# Side-chain substitutions in a minibinder against a PadR regulator

The target was a bacterial protein containing the N-terminal domain of a PadR transcription regulator, and the sequence used may represent just one domain of it. The binding site was a largely helical surface bordered by strands and loops.

Target sequence: MTQRHGFIGEFEQMVLLAVLQLGTAAYGPDISDELEQKANRRVSRGALYSSLDRLKHKGFLRWEIEGATSERGGHPKRRFEVTPAGLKALRAAHQALANLTAGLEEVLG

Starting minibinder, 84 residues: PSEEELIKLVAKIVEEIEKLAGLPSGEPEQPVPGLLGLYIEYKIEGKEELVEKIEKFISDPEILELIKEKAPEIYKDVEELKAQ

Modelled complex:
């Protein structure tokens, strides 16, 4: 039993959450926009892409290449999806944070 | 050059690539994995000029050694994409 599968960093949590918020529309630029709009996190595209690749190697994300279509045009791109393992890791991280913040409403507001 | 100096050089290249791609920039946190993430995305998208720029940069043996030390798993993905 290893603890690495149950721990994700703060930014990795936000990335997974952004992918979940976007549903079937989780492309790199959209994930970047979601982080900025919802979490006030402006990140370089390189930092985002490396986090996505790292999350894929941890088994928390998967992606498929979507090619250009007559409807969409353009070039191939990756569409991301949170895996069952990623969702499990997110739930664990969310619960841990909730446990540590319980009773701190006066300080945290 | 020291490891710190090499990392700063990678960060400058990441900034240059993002600028050429017309992307909004943010604070780079881990430039070496970030460079490889850009490679992977642009290789898939077929952005050949950006890919060639990255490949030329990482052909330097000192840079390549740093990459293998700092981001071996992502570098494995880079190698797989190059083989296609």
């Amino acid at each position: 039993m290893t603890q690495r599968h149950g721990f994700i960093g703060e930014f990795e949590q936000m990335v997974l959450l952004a992918v979940l918020q976007l549903g079937t529309a989780a492309y790199g630029p959209d994930i970047s926009d979601e982080l900025e709009q919802k979490a006030n996190r402006r990140v370089s595209r390189g930092a985002l892409y490396s986090s996505l690749d790292r999350l894929k190697h941890k088994g928390f994300l998967r992606w498929e290449i979507e090619g250009a279509t007559s409807e969409r045009g353009g070039h191939p791109k990756r569409r991301f999806e949170v895996t069952p393992a990623g969702l499990k890791a997110l739930r664990a991280a969310h619960q841990a944070l909730a446990n540590l913040t319980a009773g701190l409403e006066e300080v945290l507001g | 050059p020291s490891e710190e100096e090499l990392i700063k050089l990678v960060a400058k290249i990441v900034e240059e690539i993002e600028k050429l791609a017309g992307l909004p920039s943010g604070e780079p946190e881990q430039p070496v994995p970030g460079l490889l993430g850009l490679y992977i995305e642009y290789k898939i998208e077929g952005k050949e000029e950006l890919v060639e720029k990255i490949e030329k940069f990482i052909s330097d043996p000192e840079i390549l050694e740093l990459i293998k030390e700092k981001a071996p798993e992502i570098y494995k993905d880079v190698e797989e994409l190059k083989a296609q």

In the starting complex, binder helix 2 ran from the target's Arg45, Gly46 and Tyr49 to its strand residues Ile65 and Arg78. Helix 1 reached the target backbone at Arg45 and Gly46, while helix 5 met the target's Asp53 and His57.

All structures and binding effects described here are model predictions, and experiments might show something different. Each variant was made from, and compared with, the best design so far, called the baseline.

## E41F and D77N

Binder Glu41 lay against target Tyr49 and formed a salt bridge with Arg78, while binder Asp77 hydrogen-bonded to target His57. Replacing them with phenylalanine and asparagine was predicted to be severely damaging. The variant could not be placed reliably on the target. Removing negative charge opposite a basic surface was a plausible cause, although the substitutions could not be judged separately.

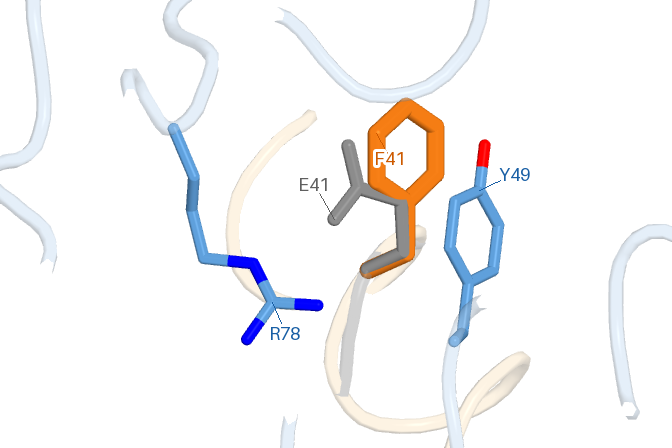
E41F is overlaid on the baseline pose near target Tyr49 and Arg78, with the old side chain gray, the new one orange and target residues blue. Only one of the repeated predictions is pictured each time, with dashes for its possible hydrogen bonds; the text goes by what most predictions agree on, which may be fewer bonds.

## I74L

Ile74, in binder helix 5, rested against target Asp53. With leucine in its place, predicted binding was greatly reduced, and no dependable binding arrangement emerged. The two residues are the same size but branch at different carbons, so this position probably depended on shape as well as hydrophobicity.

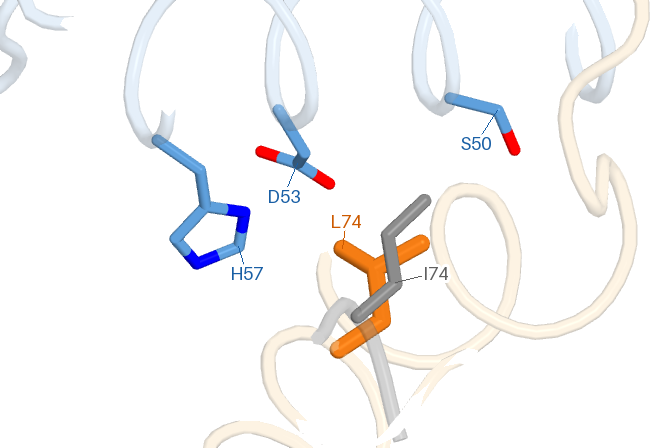
I74L is shown with target Ser50, Asp53 and His57.

## G34S and I44V

In binder helix 2, Gly34 grazed target Gly46 and Ser50, and Ile44 contacted target Trp63, Ile65 and Arg78. Changing them to serine and valine was predicted to strengthen binding greatly, and this variant became the baseline.

Ser34 now sat against target Gly46, while Val44 kept target Ile65 and Arg78 and exchanged Trp63 for Lys77. Serine may have filled a small gap, and the shorter valine may have let the helix settle against the strands. Neither was tested alone, so the gain belonged to the pair.

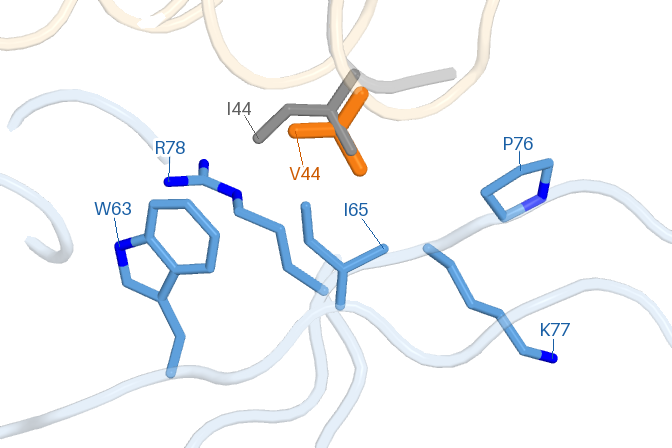
I44V is shown among target Trp63, Ile65, Pro76, Lys77 and Arg78.

## G37N

Binder Gly37, also in helix 2, made glancing contact with target Tyr49, Ser50, Asp53 and Arg78. Asparagine here was predicted to weaken binding sharply. The model no longer gave a trustworthy complex. Glycine probably allowed a close approach that left too little room for an amide side chain.

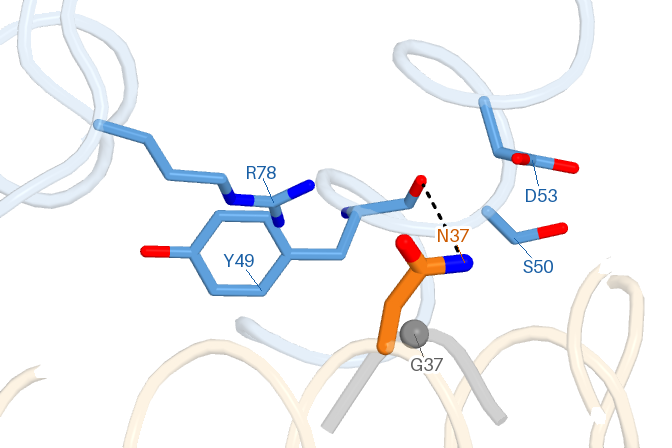
G37N is shown with target Tyr49, Ser50, Asp53 and Arg78.

## P24E

Pro24, a binder loop residue without persistent target contact, was changed to glutamate. Predicted binding was improved, and P24E joined G34S and I44V in the baseline.

Glu24 only brushed target Arg42. Attraction between their opposite charges may have helped, as may freeing the loop from the constraint of proline, but so light a contact did not establish the reason.

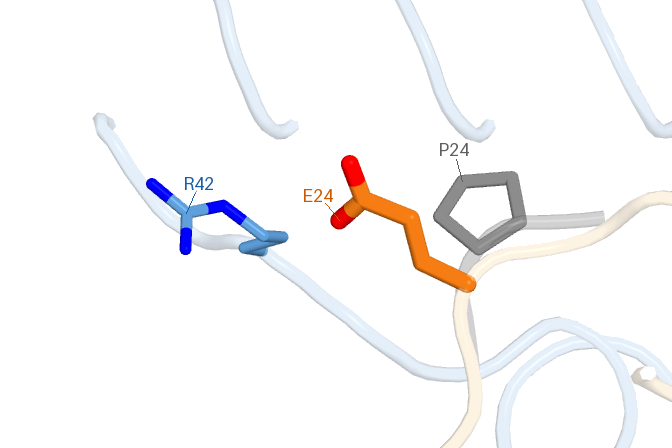
P24E is shown with target Arg42.

## I74L and L81I

This variant combined leucine at binder Ile74, which contacted target Asp53, with isoleucine at Leu81, a helix 5 residue with no lasting target contact. The pair was predicted to be highly damaging, and the binder's placement became uncertain. I74L had already been harmful on the earlier baseline, so this result said little about L81I.

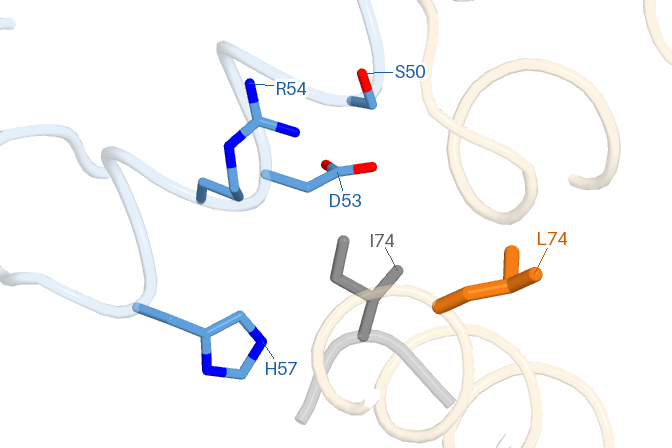
I74L is overlaid on the baseline pose with target Ser50, Asp53, Arg54 and His57.

## L81I

Binder Leu81, which did not consistently touch the target, was next changed to isoleucine alone. Predicted binding was greatly reduced, with no reliable complex. Interface contacts did not explain this. Isoleucine branches next to the backbone and may have disturbed helix 5 or its fit against the rest of the binder.

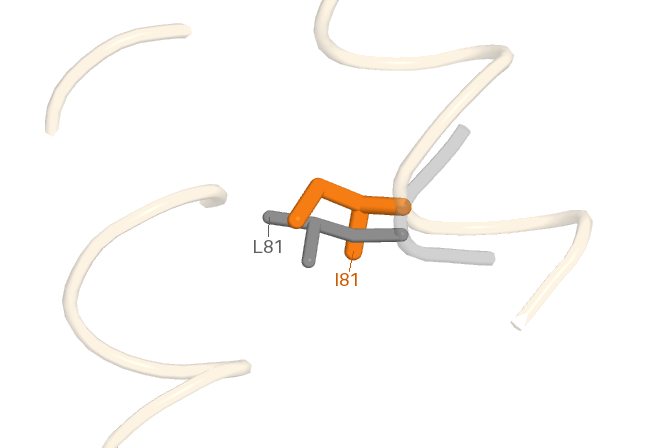
L81I is shown with no target residue close enough to draw.

## E18I

Glu18, in binder helix 1, hydrogen-bonded to the backbone of target Gly46. Substitution with isoleucine was predicted to weaken binding substantially.

Ile18 made no sustained target contact, and the binder shifted. Its Glu45 gained a salt bridge with target Arg45, but its Leu38 left target Tyr49, and its Glu73 and Asp77 lost their hydrogen bonds to target His57. Glu18 therefore appeared to help position the whole binder.

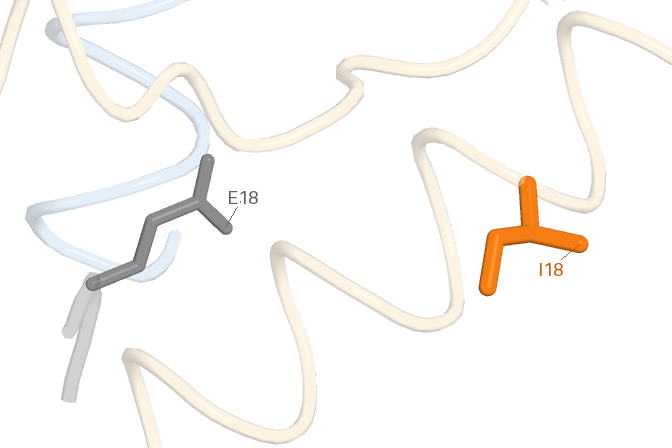
E18I is shown with the old binder overlaid on the new pose and no target residue near enough to draw.

## E18F

Phenylalanine was then tried in place of binder Glu18, the hydrogen-bond partner of target Gly46. The substitution was predicted to be strongly damaging. Phe18 lay against target Ser44, Arg45 and Gly46, but the hydrogen bond was gone. Nonpolar contact apparently could not replace a carboxylate directed at the backbone.

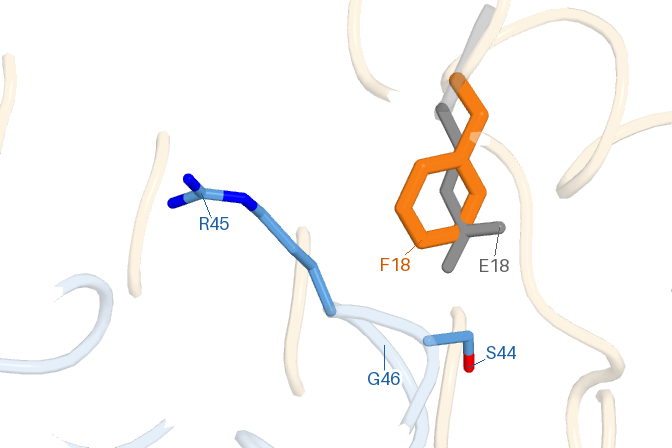
E18F is shown with target Ser44, Arg45 and Gly46.

## Q30M and D77E

In the baseline, the binder's loop residue Gln30 lightly touched target Arg54, and its Asp77 formed a salt bridge with target Lys56 and a hydrogen bond with His57. With methionine and glutamate at these positions, predicted binding was sharply reduced. The complex was too uncertain for its contacts to be read, and this variant alone could not separate the two effects.

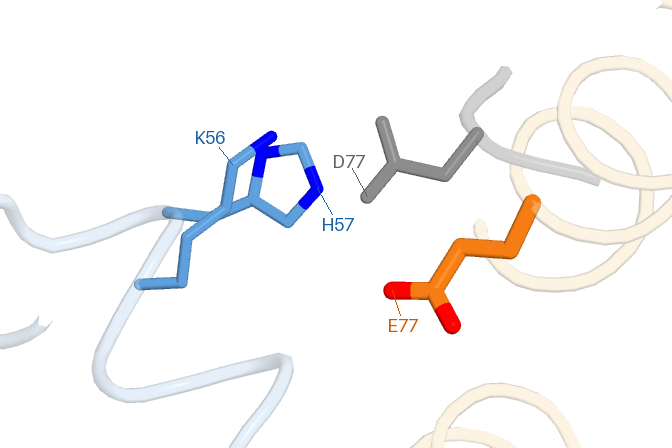
D77E is overlaid on the baseline pose with target Lys56 and His57.

## E18P

Binder Glu18, with its hydrogen bond to the target Gly46 backbone, was replaced by proline. This was predicted to weaken binding greatly. Pro18 had no stable contact with the target. The missing bond was again a likely cause, and proline may also have distorted helix 1.

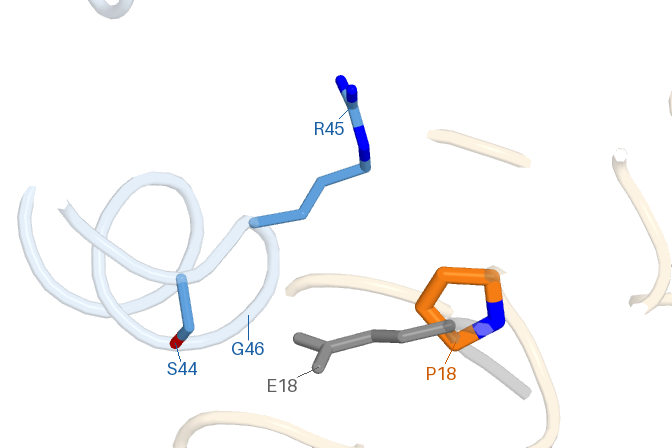
E18P is shown with target Ser44, Arg45 and Gly46.

## D77E

Binder Asp77, the partner of target Lys56 and His57, was lengthened to glutamate on its own. Predicted binding was reduced, though less severely than when Q30M accompanied it.

Glu77 kept the salt bridge to target Lys56 but lost the hydrogen bond to His57. Elsewhere, binder Ser34 gained a hydrogen bond to the target Ala47 backbone, binder Ile40 met target Asp53, and binder Val44 lost contact with target Lys77. The longer side chain may have altered how the binder sat, but no single contact clearly explained the loss. The comparison also suggested that Q30M had added harm in the earlier pair.

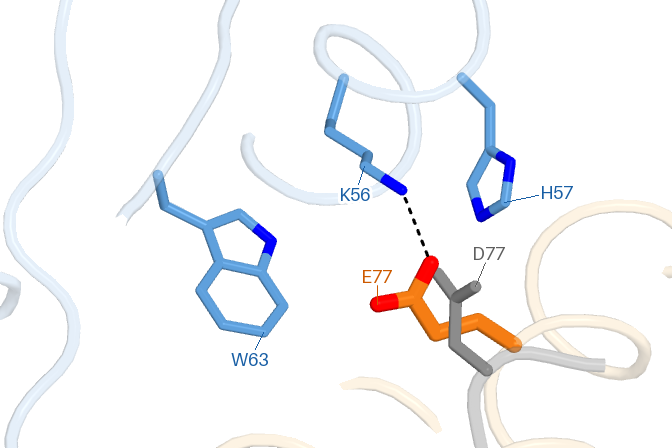
D77E is shown with target Lys56, His57 and Trp63.

## E41W

Binder Glu41 lay against target Tyr49 and Arg78 and paired with the charge of the arginine. Tryptophan at this helix 2 position was predicted to be severely damaging. No credible placement of the binder remained. As in the variant containing E41F, a bulky aromatic group had replaced the carboxylate, so the lost salt bridge, crowding or both were likely responsible.

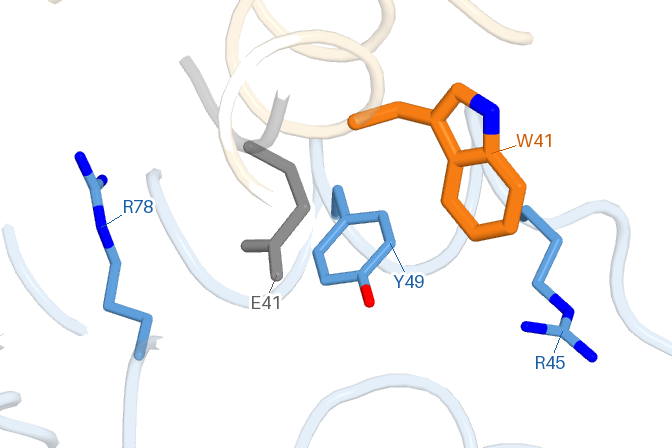
E41W is shown with target Arg45, Tyr49 and Arg78.

## E18D and L38Y

Binder Glu18 bonded to the target Gly46 backbone, and binder Leu38, in helix 2, nestled against target Arg45, Gly46 and Tyr49. Exchanging them for aspartate and tyrosine was predicted to weaken binding greatly.

Asp18 no longer held contact with the target, whereas Tyr38 kept the leucine's neighbors and added its own hydrogen bond to the target Gly46 backbone. Aspartate was probably too short to reach, but the bulk of tyrosine could also have contributed.

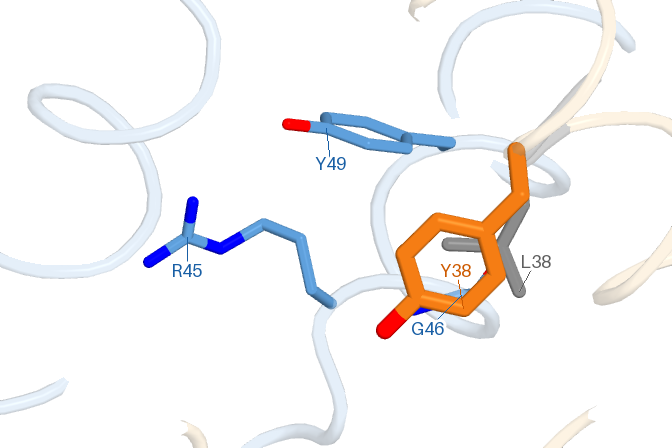
L38Y is shown with target Arg45, Gly46 and Tyr49.

## E18L

Leucine was substituted for binder Glu18, which hydrogen-bonded to target Gly46. Predicted binding was much reduced, and Leu18 only skimmed target Arg45. Every replacement at this position had lost glutamate's backbone bond, suggesting that both its reach and its hydrogen-bonding group mattered.

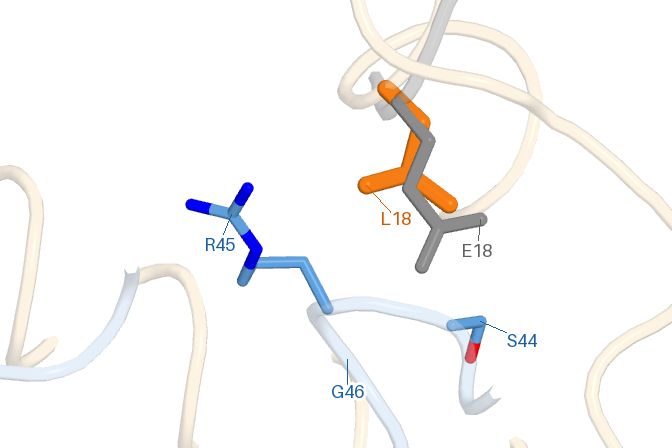
E18L is shown with target Ser44, Arg45 and Gly46.

## E73Y

Glu73, in binder helix 5, leaned against target His57 and hydrogen-bonded to it through the binder backbone. Tyrosine was predicted to be tolerated, with binding essentially unchanged, and the baseline kept glutamate.

Tyr73 contacted target Arg54 and His57, while the hydrogen bonds to His57 from binder positions 73 and 77 disappeared. The ring's added contact may have offset these losses. The bonds to His57 thus seemed replaceable, a reason not to blame the D77E result on a lost hydrogen bond alone.

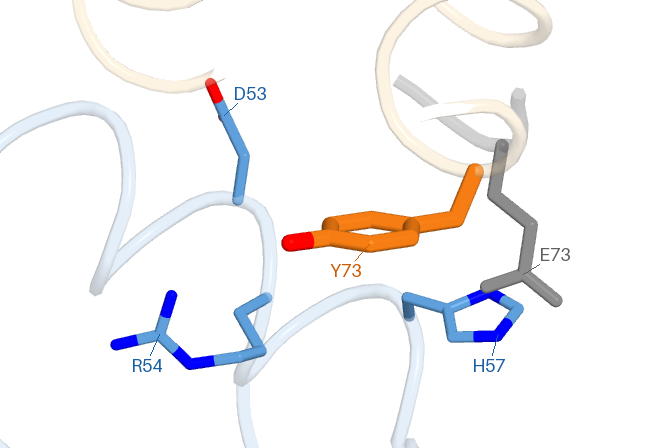
E73Y is shown with target Asp53, Arg54 and His57.

## L23F and I40R

The binder's loop residue Leu23 rested on target Arg45, and its helix 2 residue Ile40 on target Arg78. Introducing phenylalanine and arginine, respectively, was predicted to be highly damaging. The model could not settle on a bound arrangement. Arg40 may have repelled target Arg78, or Phe23 may have crowded target Arg45, but neither substitution was examined alone.

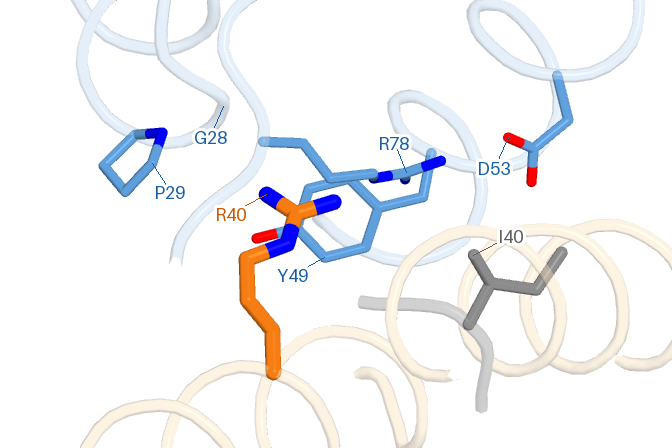
I40R is overlaid on the baseline pose with target Gly28, Pro29, Tyr49, Asp53 and Arg78.

## The final design: P24E, G34S and I44V

The best design carried P24E, G34S and I44V. Its predicted binding was greatly improved over the start, and its interface was modelled with confidence.

Final sequence: PSEEELIKLVAKIVEEIEKLAGLESGEPEQPVPSLLGLYIEYKVEGKEELVEKIEKFISDPEILELIKEKAPEIYKDVEELKAQ

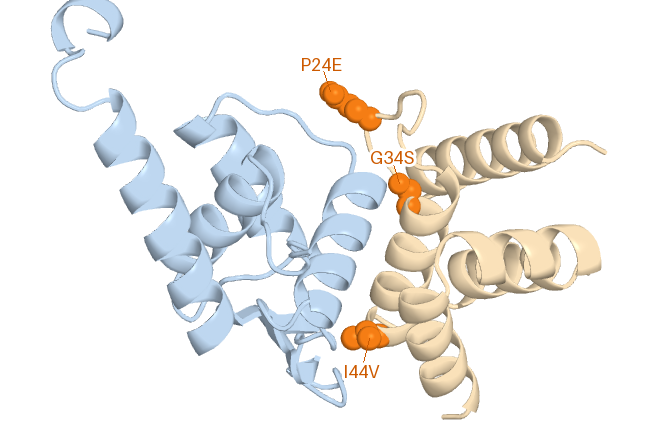
The final complex is shown with the target pale blue, the binder pale orange and the side chains changed by P24E, G34S and I44V as orange spheres.

The predictions favored a binder with precisely placed acidic side chains: glutamate at position 18 to reach the target Gly46 backbone, glutamate at 41 to pair with target Arg78, and aspartate at 77 beside target Lys56 and His57. Glutamate at loop position 24, near target Arg42, was also predicted to be advantageous.

Along binder helix 2, the favored surface was compact. It had glycine at 37 and, as a pair, serine at 34 against target Gly46 and valine at 44 against target Ile65, Pro76, Lys77 and Arg78. Binder Leu23, Leu38 and Ile40 supplied aliphatic contacts around target Arg45, Tyr49 and Arg78, although none was varied alone. In helix 5, the predictions preferred isoleucine at 74 and leucine at 81, while position 73 accepted glutamate or tyrosine.

The predictions argued against nonpolar replacements for binder Glu18, aromatic bulk at Glu41, asparagine at Gly37 and a longer acid at Asp77. They also cautioned against treating leucine and isoleucine as interchangeable, even at a position with no lasting target contact.